Scientist: The target is a HEPN domain-containing protein from Candidatus Gottesmanbacteria bacterium. The site is a helical surface mixing hydrophobic and charged side chains, and the binder is an antibody Fv.

Target sequence: MNTYIALSSLAMDLDRVSIGLYRKSYKMADRFAEEALKRRREIDGKKVKPYIVKLLGDMERSLKSADNDRKAEDTLMYSTLFQNAALAIK

Starting antibody: VH: EVQLVESGGGLVQPGGSLRLSCAASGFTSSYYFMHWVRQAPGKGLEWVASIFNLVDYISYADSVKGRFTISADTSKNTAYLQMNSLRAEDTAVYYCARTAFFGGSSGSASAIAYWGQGTLVTVSS VL: DIQMTQSPSSLSASVGDRVTITCRASQSSGILNLAWYQQKPGKAPKLLIYSATTLLSGVPSRFSGSRSGTDFTLTISSLQPEDFATYYCQQFNLLDPATFGQGTKVELK

The two are predicted to dock like this:
């Protein structure tokens, strides 16, 4: 699995979760949260820095939260951090 | 509603110490990504230190390494800058600032978006 | 570390003028984000532009940003009285040291 592609795809899914939450399009947000969790499973923790492994776990916890306002802002943060990590590997 | 308020500035002799505080309020996110940026009289902006609590990230400018310590108490939404072995060239207004994350047409991005009004530190005999 | 060299250091302009400020990075690799700030005397900096080209919500449309390689440009299409200030560029790549340009003071002619 190409780690760059997996992290970039995860970042894109999380951006769409954030968009869905800000628009109150909760079906969209849930759909992309499911996609994000699938892409997380494609990421080999040995091929990323330890702080990314921690963030992946924190992100999974955040996606299960009911606090939509916090989740919307936090998923935008995770999207940005994972895209930055992807570019650092490329 | 979002506010950053610095405190702890003042006059100190060379070799002395000060501790600056930055109280943050009005944020809904779970992360704490804070910066200290200083500006000497009549000069430009100089980044000093950053802390991102979520990833245990701390970084310092070369000019302050070993003398300054950034820390945070997230239960109080407060960042600190402990300044030791102060020198005349440390004289500046010290700003606290916070990173925000944004959506965009090319994906999400970040910037140092929120700033306090600054606290003056003067290091003089 | 990435150094940001800003030019000019100052300029004089009249209301209505087109103003261009340039910021050059010492290297092109590793630059993910460039921001532009406005600062008035006695005030904290204000974010205008992030990601080199994206205007922060609420910033007047006369402000624009562009990038060509390691060259970044802030443009004010028609200078207004409230635009007399000092402008800073800043490189910010999240978990790297931030770097500011030296600033450009825009003064009333």

Colleague: All structures and binding outcomes here are computed rather than measured. H: and L: mark the heavy and light chains, each numbered sequentially, and target residues have no prefix.

Initially, CDR-H1 hydrogen bonds to Arg70, Glu73 and Asp74, while H:Tyr31, H:Phe52 and H:Phe101 gather around Met77. Each mutant is made from, and compared with, the best design so far, called the template.

Scientist: What does isoleucine in place of H:Phe33 do?

Colleague: Predicted affinity decreases, so the template stays. Neither residue contacts the target steadily, but H:Thr28 and H:Ser30 lose hydrogen bonds to Glu73 and Asp74, although H:Ser29 gains one to Asp74. The ring may help position CDR-H1.

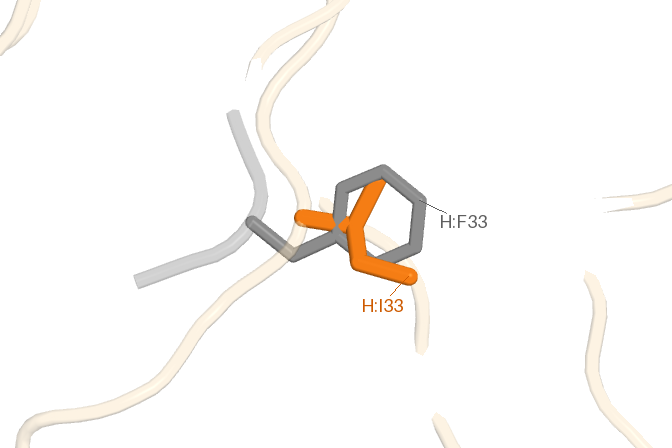
Isoleucine (orange) in place of H:Phe33 (gray), with no target residue (blue in other close-ups) near enough to draw. Here and below, any dashes link polar atoms that lie close in one sampled model; only those that persist from model to model count as bonds in the text.

Scientist: How about tyrosine in place of H:Ser29, tryptophan in place of H:Phe52 and leucine in place of H:Phe102?

Colleague: That mutant is a far poorer predicted binder and is dropped. In the template, H:Ser29 rests against Glu73, H:Phe52 covers Met77 and Leu81, and H:Phe102 grazes Leu76. The mutant cannot be placed reliably on the target, so contacts cannot explain the loss.

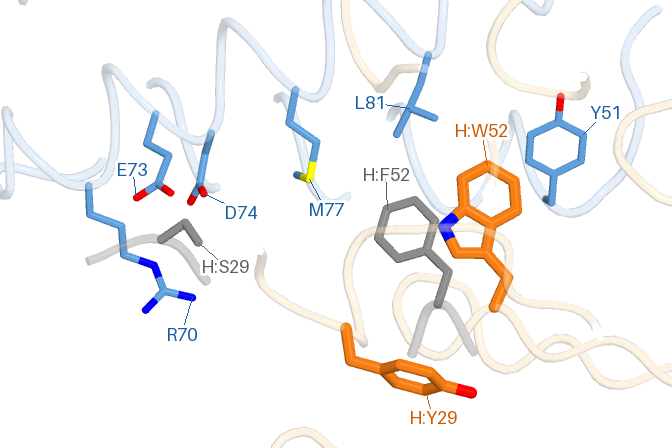
Tryptophan in place of H:Phe52 and tyrosine in place of H:Ser29, with Glu73, Met77 and Leu81.

Scientist: And threonine in place of H:Ile58?

Colleague: Predicted affinity is essentially unchanged, and isoleucine stays. This CDR-H2 position has no lasting target contact with either side chain.

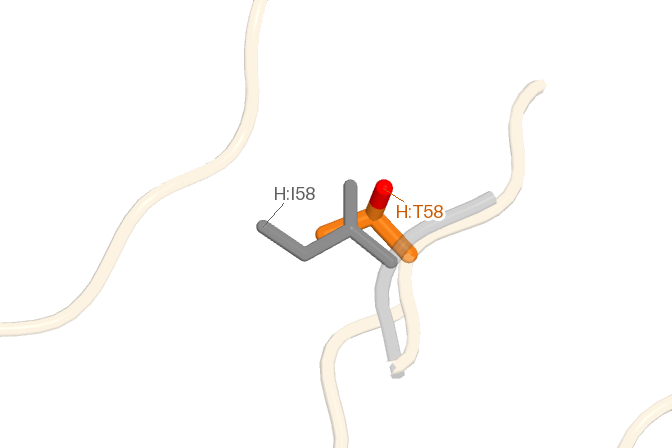
Threonine in place of H:Ile58, with no target residue nearby.

Scientist: What about valine in place of H:Leu54, asparagine in place of H:Asp56 and tyrosine in place of L:Gly30?

Colleague: Predicted affinity increases, making this the template. Valine keeps the Met77 contact and backbone hydrogen bond to Lys54 but gives up Leu55 and Tyr78. H:Asn56, like the aspartate, has no steady partner. CDR-L1 now reaches the target, with L:Tyr30 against Leu87 and Ala88, and L:Ile31 against Leu87. That hydrophobic contact may help, but no mutation can be credited alone.

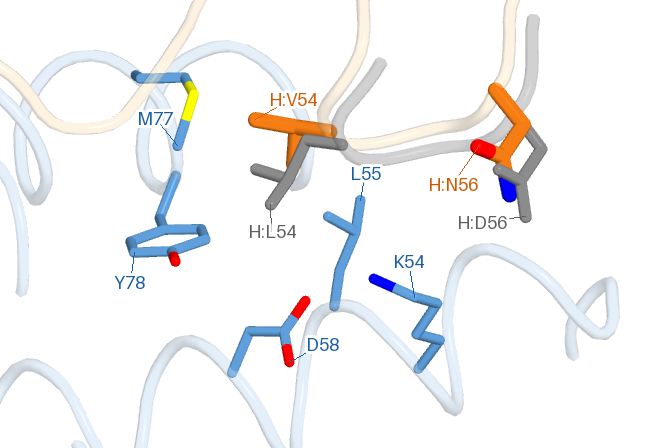
Valine in place of H:Leu54 and asparagine in place of H:Asp56, with Lys54, Leu55, Met77 and Tyr78.

Scientist: What follows from leucine in place of H:Gly103 and valine in place of H:Ala109?

Colleague: The pair is expected to enhance affinity, and both CDR-H3 mutations carry forward. Glycine only brushes Asp15 and Leu76, whereas leucine lies against Asp15 and Ile19. Valine, like alanine, just skims Thr80. H:Ser108 gains a hydrogen bond to Asp15 and trades its bonds to Thr80 for packing. The H:Ser29 backbone bonds to Arg70, while H:Val54 loses its bond to Lys54. Leucine plausibly fills empty space, though its effect is not isolated.

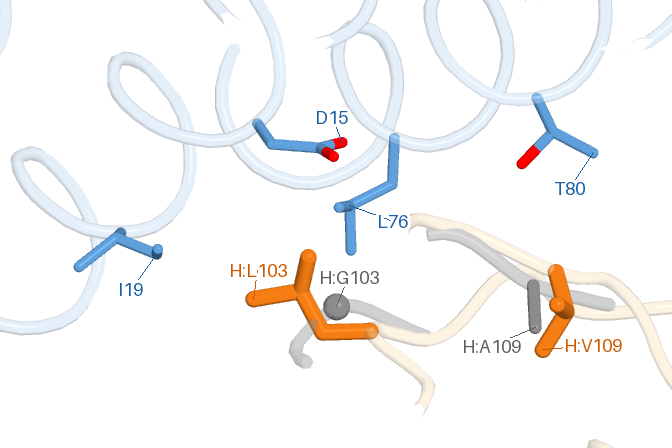
Leucine in place of H:Gly103 and valine in place of H:Ala109, with Asp15, Ile19, Leu76 and Thr80.

Scientist: And arginine in place of L:Leu32?

Colleague: The predicted effect is neutral, so leucine remains. Arginine hydrogen bonds to Gln83, where leucine has no steady contact, but H:Ser29 loses a backbone bond to Glu73. These changes may offset each other.

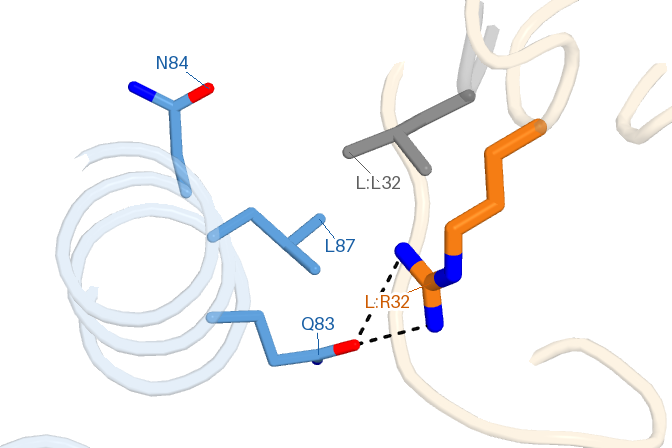
Arginine in place of L:Leu32, with Gln83, Asn84 and Leu87.

Scientist: How does isoleucine in place of H:Phe52 fare?

Colleague: It is expected to reduce affinity and is not kept. Isoleucine loses the ring's contacts with Met77 and Leu81. H:Phe33 now meets Met77, but CDR-H1 loses hydrogen bonds to Arg70 and Asp74. The smaller, branched side chain seems unable to span this hydrophobic patch.

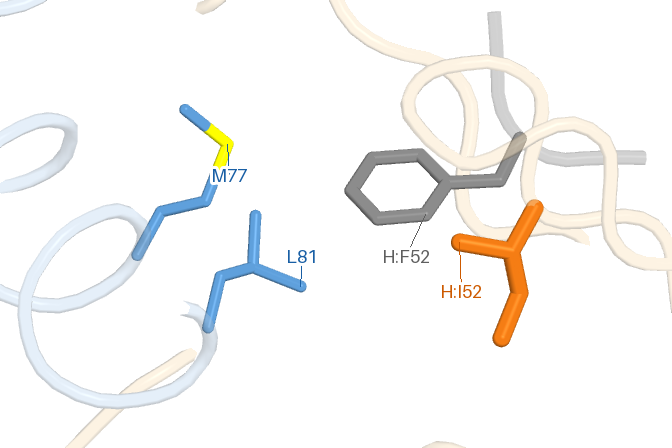
Isoleucine in place of H:Phe52, with Met77 and Leu81.

Scientist: What about lysine in place of H:Ser108?

Colleague: Predicted affinity decreases, so serine stays. Serine hydrogen bonds to Asp15 and Ser79 and sits against Thr80. Lysine contacts the same residues and forms a salt bridge with Asp15, but H:Leu103 exchanges Asp15 for Tyr22. The charge pairing apparently does not repay losing serine's bonds and disturbing the loop.

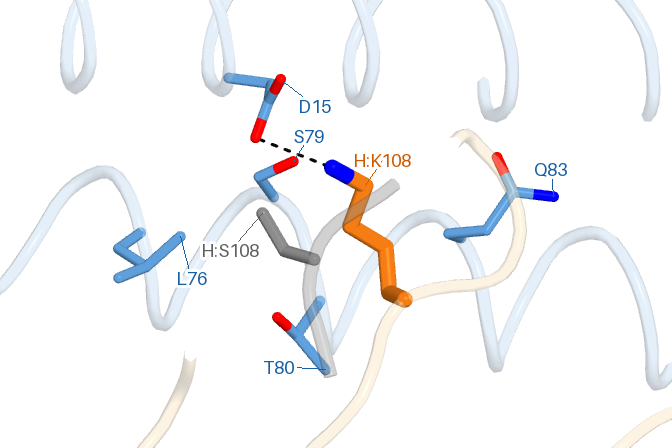
Lysine in place of H:Ser108, with Asp15, Ser79 and Thr80.

Scientist: And leucine in place of H:Phe52 with tyrosine in place of L:Leu95?

Colleague: The predicted effect is strongly negative, and neither is kept. L:Leu95 has no steady contact in this template, while tyrosine hydrogen bonds to Tyr51 and nestles against it, Asn84, Ala85 and Ala88. However, H:Leu52 retains only Leu81, H:Val54 also loses Met77, and CDR-H1 loses backbone bonds to Arg70. Losses at the centre may outweigh gains at the edge.

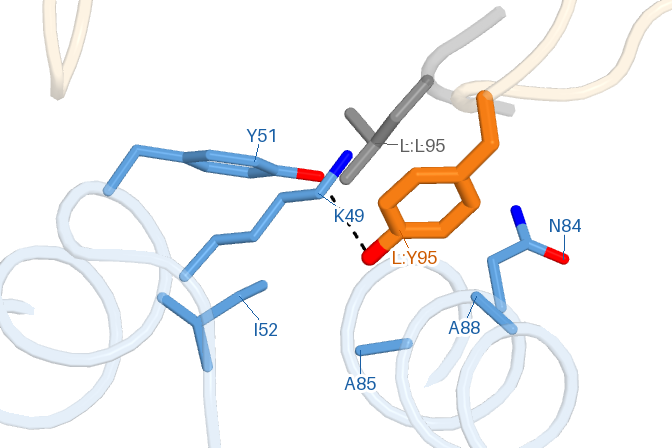
Tyrosine in place of L:Leu95, with Tyr51, Asn84, Ala85 and Ala88, and the old binder overlaid on the new pose.

Scientist: What does aspartate in place of H:Ser108 do?

Colleague: It gives a poorer predicted binder, leaving the template unchanged. Thr80 packing survives, but the hydrogen bonds to Asp15 and Ser79 disappear. H:Leu103 also loses Asp15, and H:Ser29 its bond to Arg70. Repulsion between the new carboxylate and Asp15 is a likely contributor.

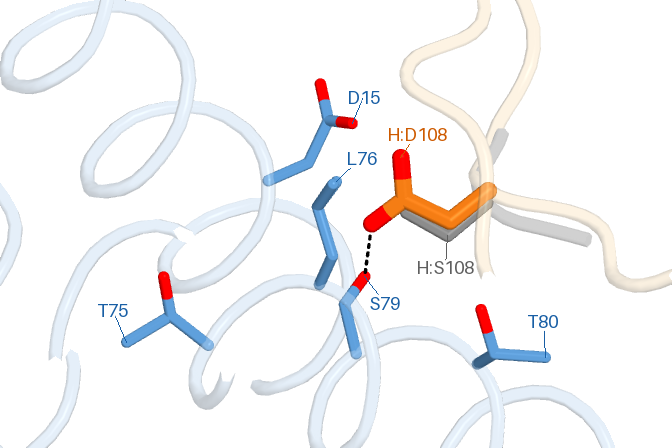
Aspartate in place of H:Ser108, with Asp15, Ser79 and Thr80.

Scientist: How about asparagine in place of H:Ser108, isoleucine in place of L:Tyr30 and tryptophan in place of L:Leu94?

Colleague: Together they are expected to reduce affinity, so none carries forward. Asparagine loses serine's hydrogen bonds and only grazes Thr80 and Asn84, and H:Leu103 again loses Asp15. Isoleucine reaches Leu87, which L:Tyr30 no longer steadily touches. Tryptophan keeps Leu81 but swaps Thr80 and Asn84 for Tyr51. The blame cannot be divided, although the other H:Ser108 mutants suggest that serine fits particularly well.

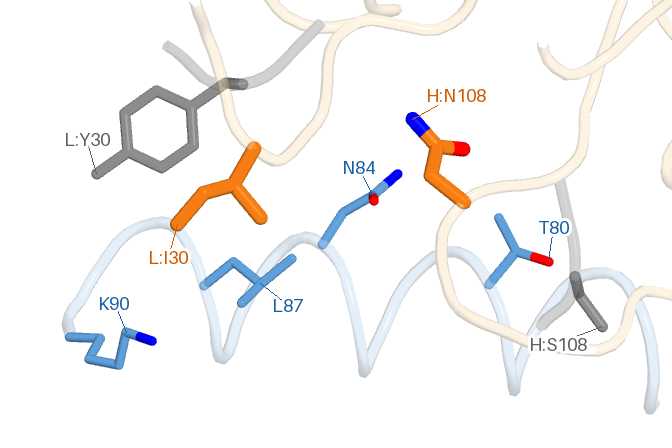
Asparagine in place of H:Ser108 and isoleucine in place of L:Tyr30, with Thr80, Asn84 and Leu87, and the old binder overlaid on the new pose.

Scientist: And phenylalanine in place of H:Tyr32?

Colleague: This mutant is a better predicted binder and becomes the template. Neither ring at this CDR-H1 position steadily touches the target, so the contacts do not explain why removing the hydroxyl helps.

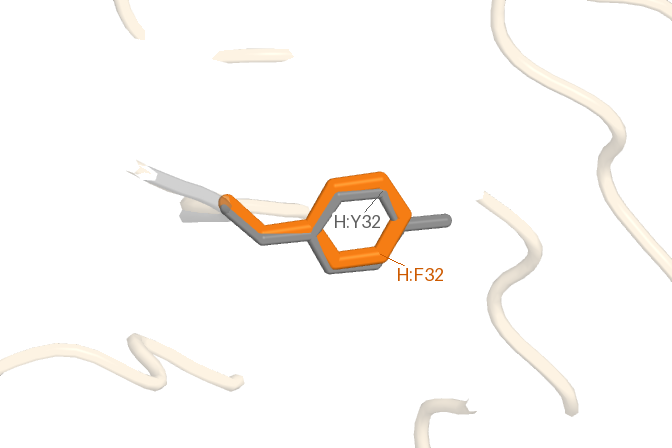
Phenylalanine in place of H:Tyr32, with no target residue nearby.

Scientist: What about isoleucine in place of H:Thr28?

Colleague: Predicted affinity holds about level, and threonine stays. Its hydrogen bond to Glu73 gives way to packing against Asp69 and a backbone bond to Arg70, apparently an even exchange.

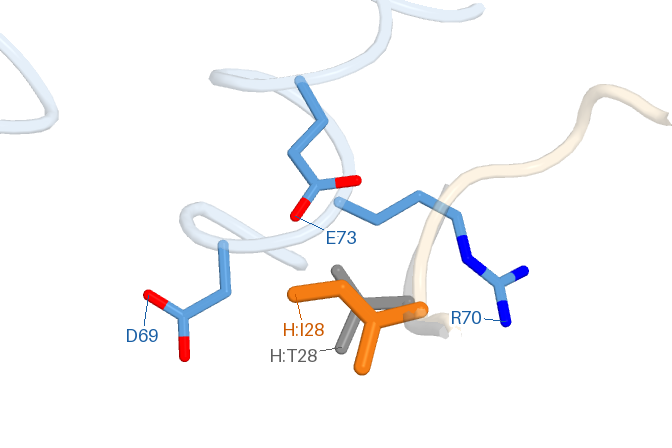
Isoleucine in place of H:Thr28, with Asp69, Arg70 and Glu73.

Scientist: How does leucine in place of H:Phe52 fare with glutamate in place of H:Thr99?

Colleague: The predicted effect is negative, so both are dropped. Neither threonine nor glutamate engages the target steadily, and leucine loses Met77 and Leu81. H:Val55 also loses Leu81 and L:Leu94 loses Asn84, though H:Ser108 gains a backbone bond to Thr80. This fits a preference for phenylalanine, but glutamate may contribute too.

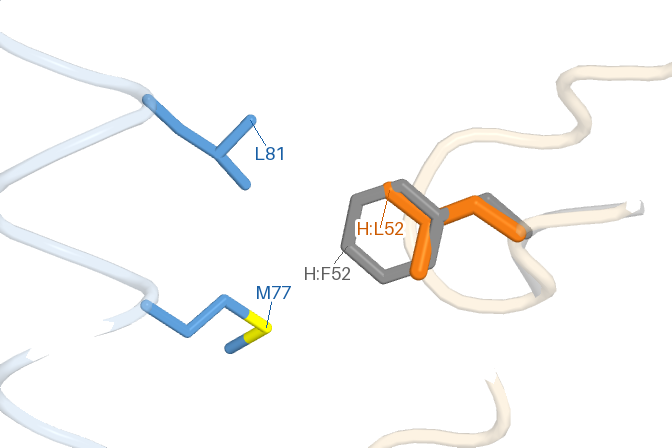
Leucine in place of H:Phe52, with Met77 and Leu81.

Scientist: And lysine in place of H:Ser29, valine in place of H:Tyr31 and glutamine in place of L:Asn93?

Colleague: Predicted affinity decreases sharply, and the template stands. Lysine gives up serine's packing and backbone bond with Glu73, merely brushing Arg70. Valine keeps Met77 and adds Glu73, while the light-chain position still lacks steady contact. H:Arg98 gains a salt bridge to Glu73, but H:Thr28 loses its bond there and H:Ser30 its backbone bond to Asp74. A disturbed CDR-H1 network may be responsible.

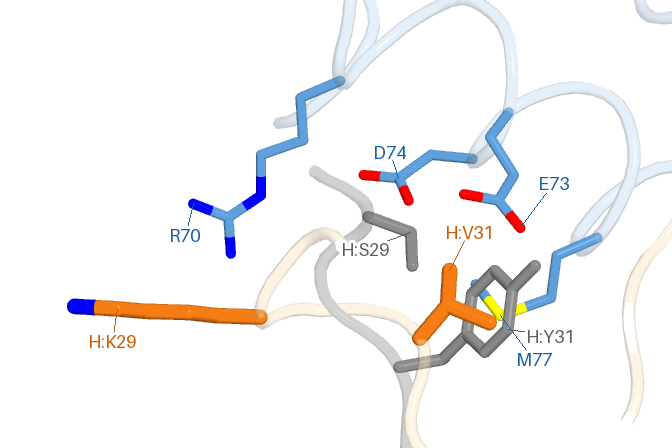
Valine in place of H:Tyr31 and lysine in place of H:Ser29, with Arg70, Glu73, Asp74 and Met77.

Scientist: What does lysine in place of H:Tyr31 do?

Colleague: The mutant is a poorer predicted binder, so tyrosine remains. Lysine keeps Met77 and adds a salt bridge to Asp74. H:Thr28 and H:Ser29 trade their Glu73 hydrogen bonds for contacts with Asp69, Arg70 and Asp74, and H:Ser30 loses its backbone bond to Asp74. The rearrangement seems to cost more than the salt bridge supplies.

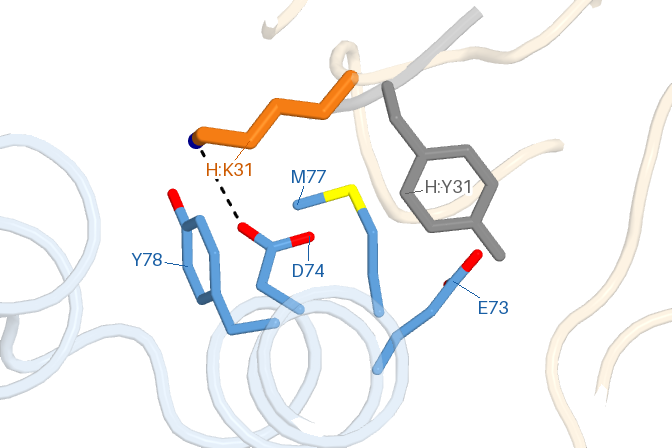
Lysine in place of H:Tyr31, with Glu73, Asp74 and Met77.

Scientist: Which design is best overall?

Colleague: The template carrying H:Phe32, H:Val54, H:Asn56, H:Leu103, H:Val109 and L:Tyr30. It is a far better predicted binder than the start, with a confidently modelled interface.

Its sequence: VH: EVQLVESGGGLVQPGGSLRLSCAASGFTSSYFFMHWVRQAPGKGLEWVASIFNVVNYISYADSVKGRFTISADTSKNTAYLQMNSLRAEDTAVYYCARTAFFLGSSGSVSAIAYWGQGTLVTVSS VL: DIQMTQSPSSLSASVGDRVTITCRASQSSYILNLAWYQQKPGKAPKLLIYSATTLLSGVPSRFSGSRSGTDFTLTISSLQPEDFATYYCQQFNLLDPATFGQGTKVELK

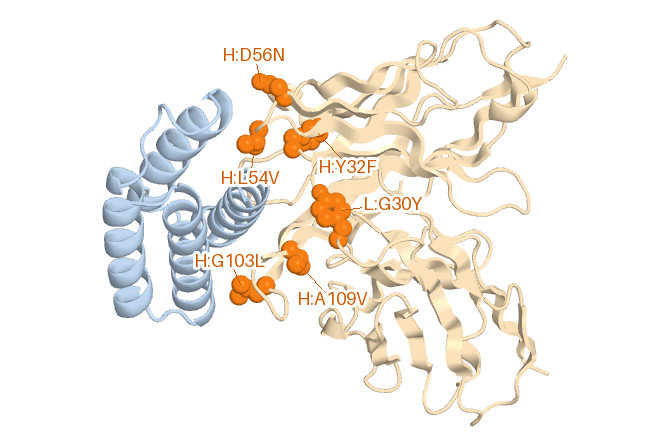
The final complex, with the target pale blue, the binder pale orange and side chains differing from the start as orange spheres.

Scientist: So what does this target want from a binder?

Colleague: The predictions favor aromatic rings around Met77, from H:Tyr31, H:Phe52 and H:Phe101. Aliphatic side chains surround them: H:Val54 on Met77, H:Val55 on Tyr51, Leu55 and Leu81, L:Leu94 on Thr80, Leu81 and Asn84, and H:Leu103 on Asp15, Ile19 and Leu76. At the acidic residues they favor small hydrogen-bonding partners, with H:Ser29 at Glu73, H:Ser30 at Asp74 and H:Ser108 at Asp15, although H:Thr28 tolerates isoleucine.

They argue against replacing H:Phe52 or H:Phe33 with aliphatic residues, enlarging or charging H:Ser108, and adding salt bridges at the expense of existing hydrogen bonds.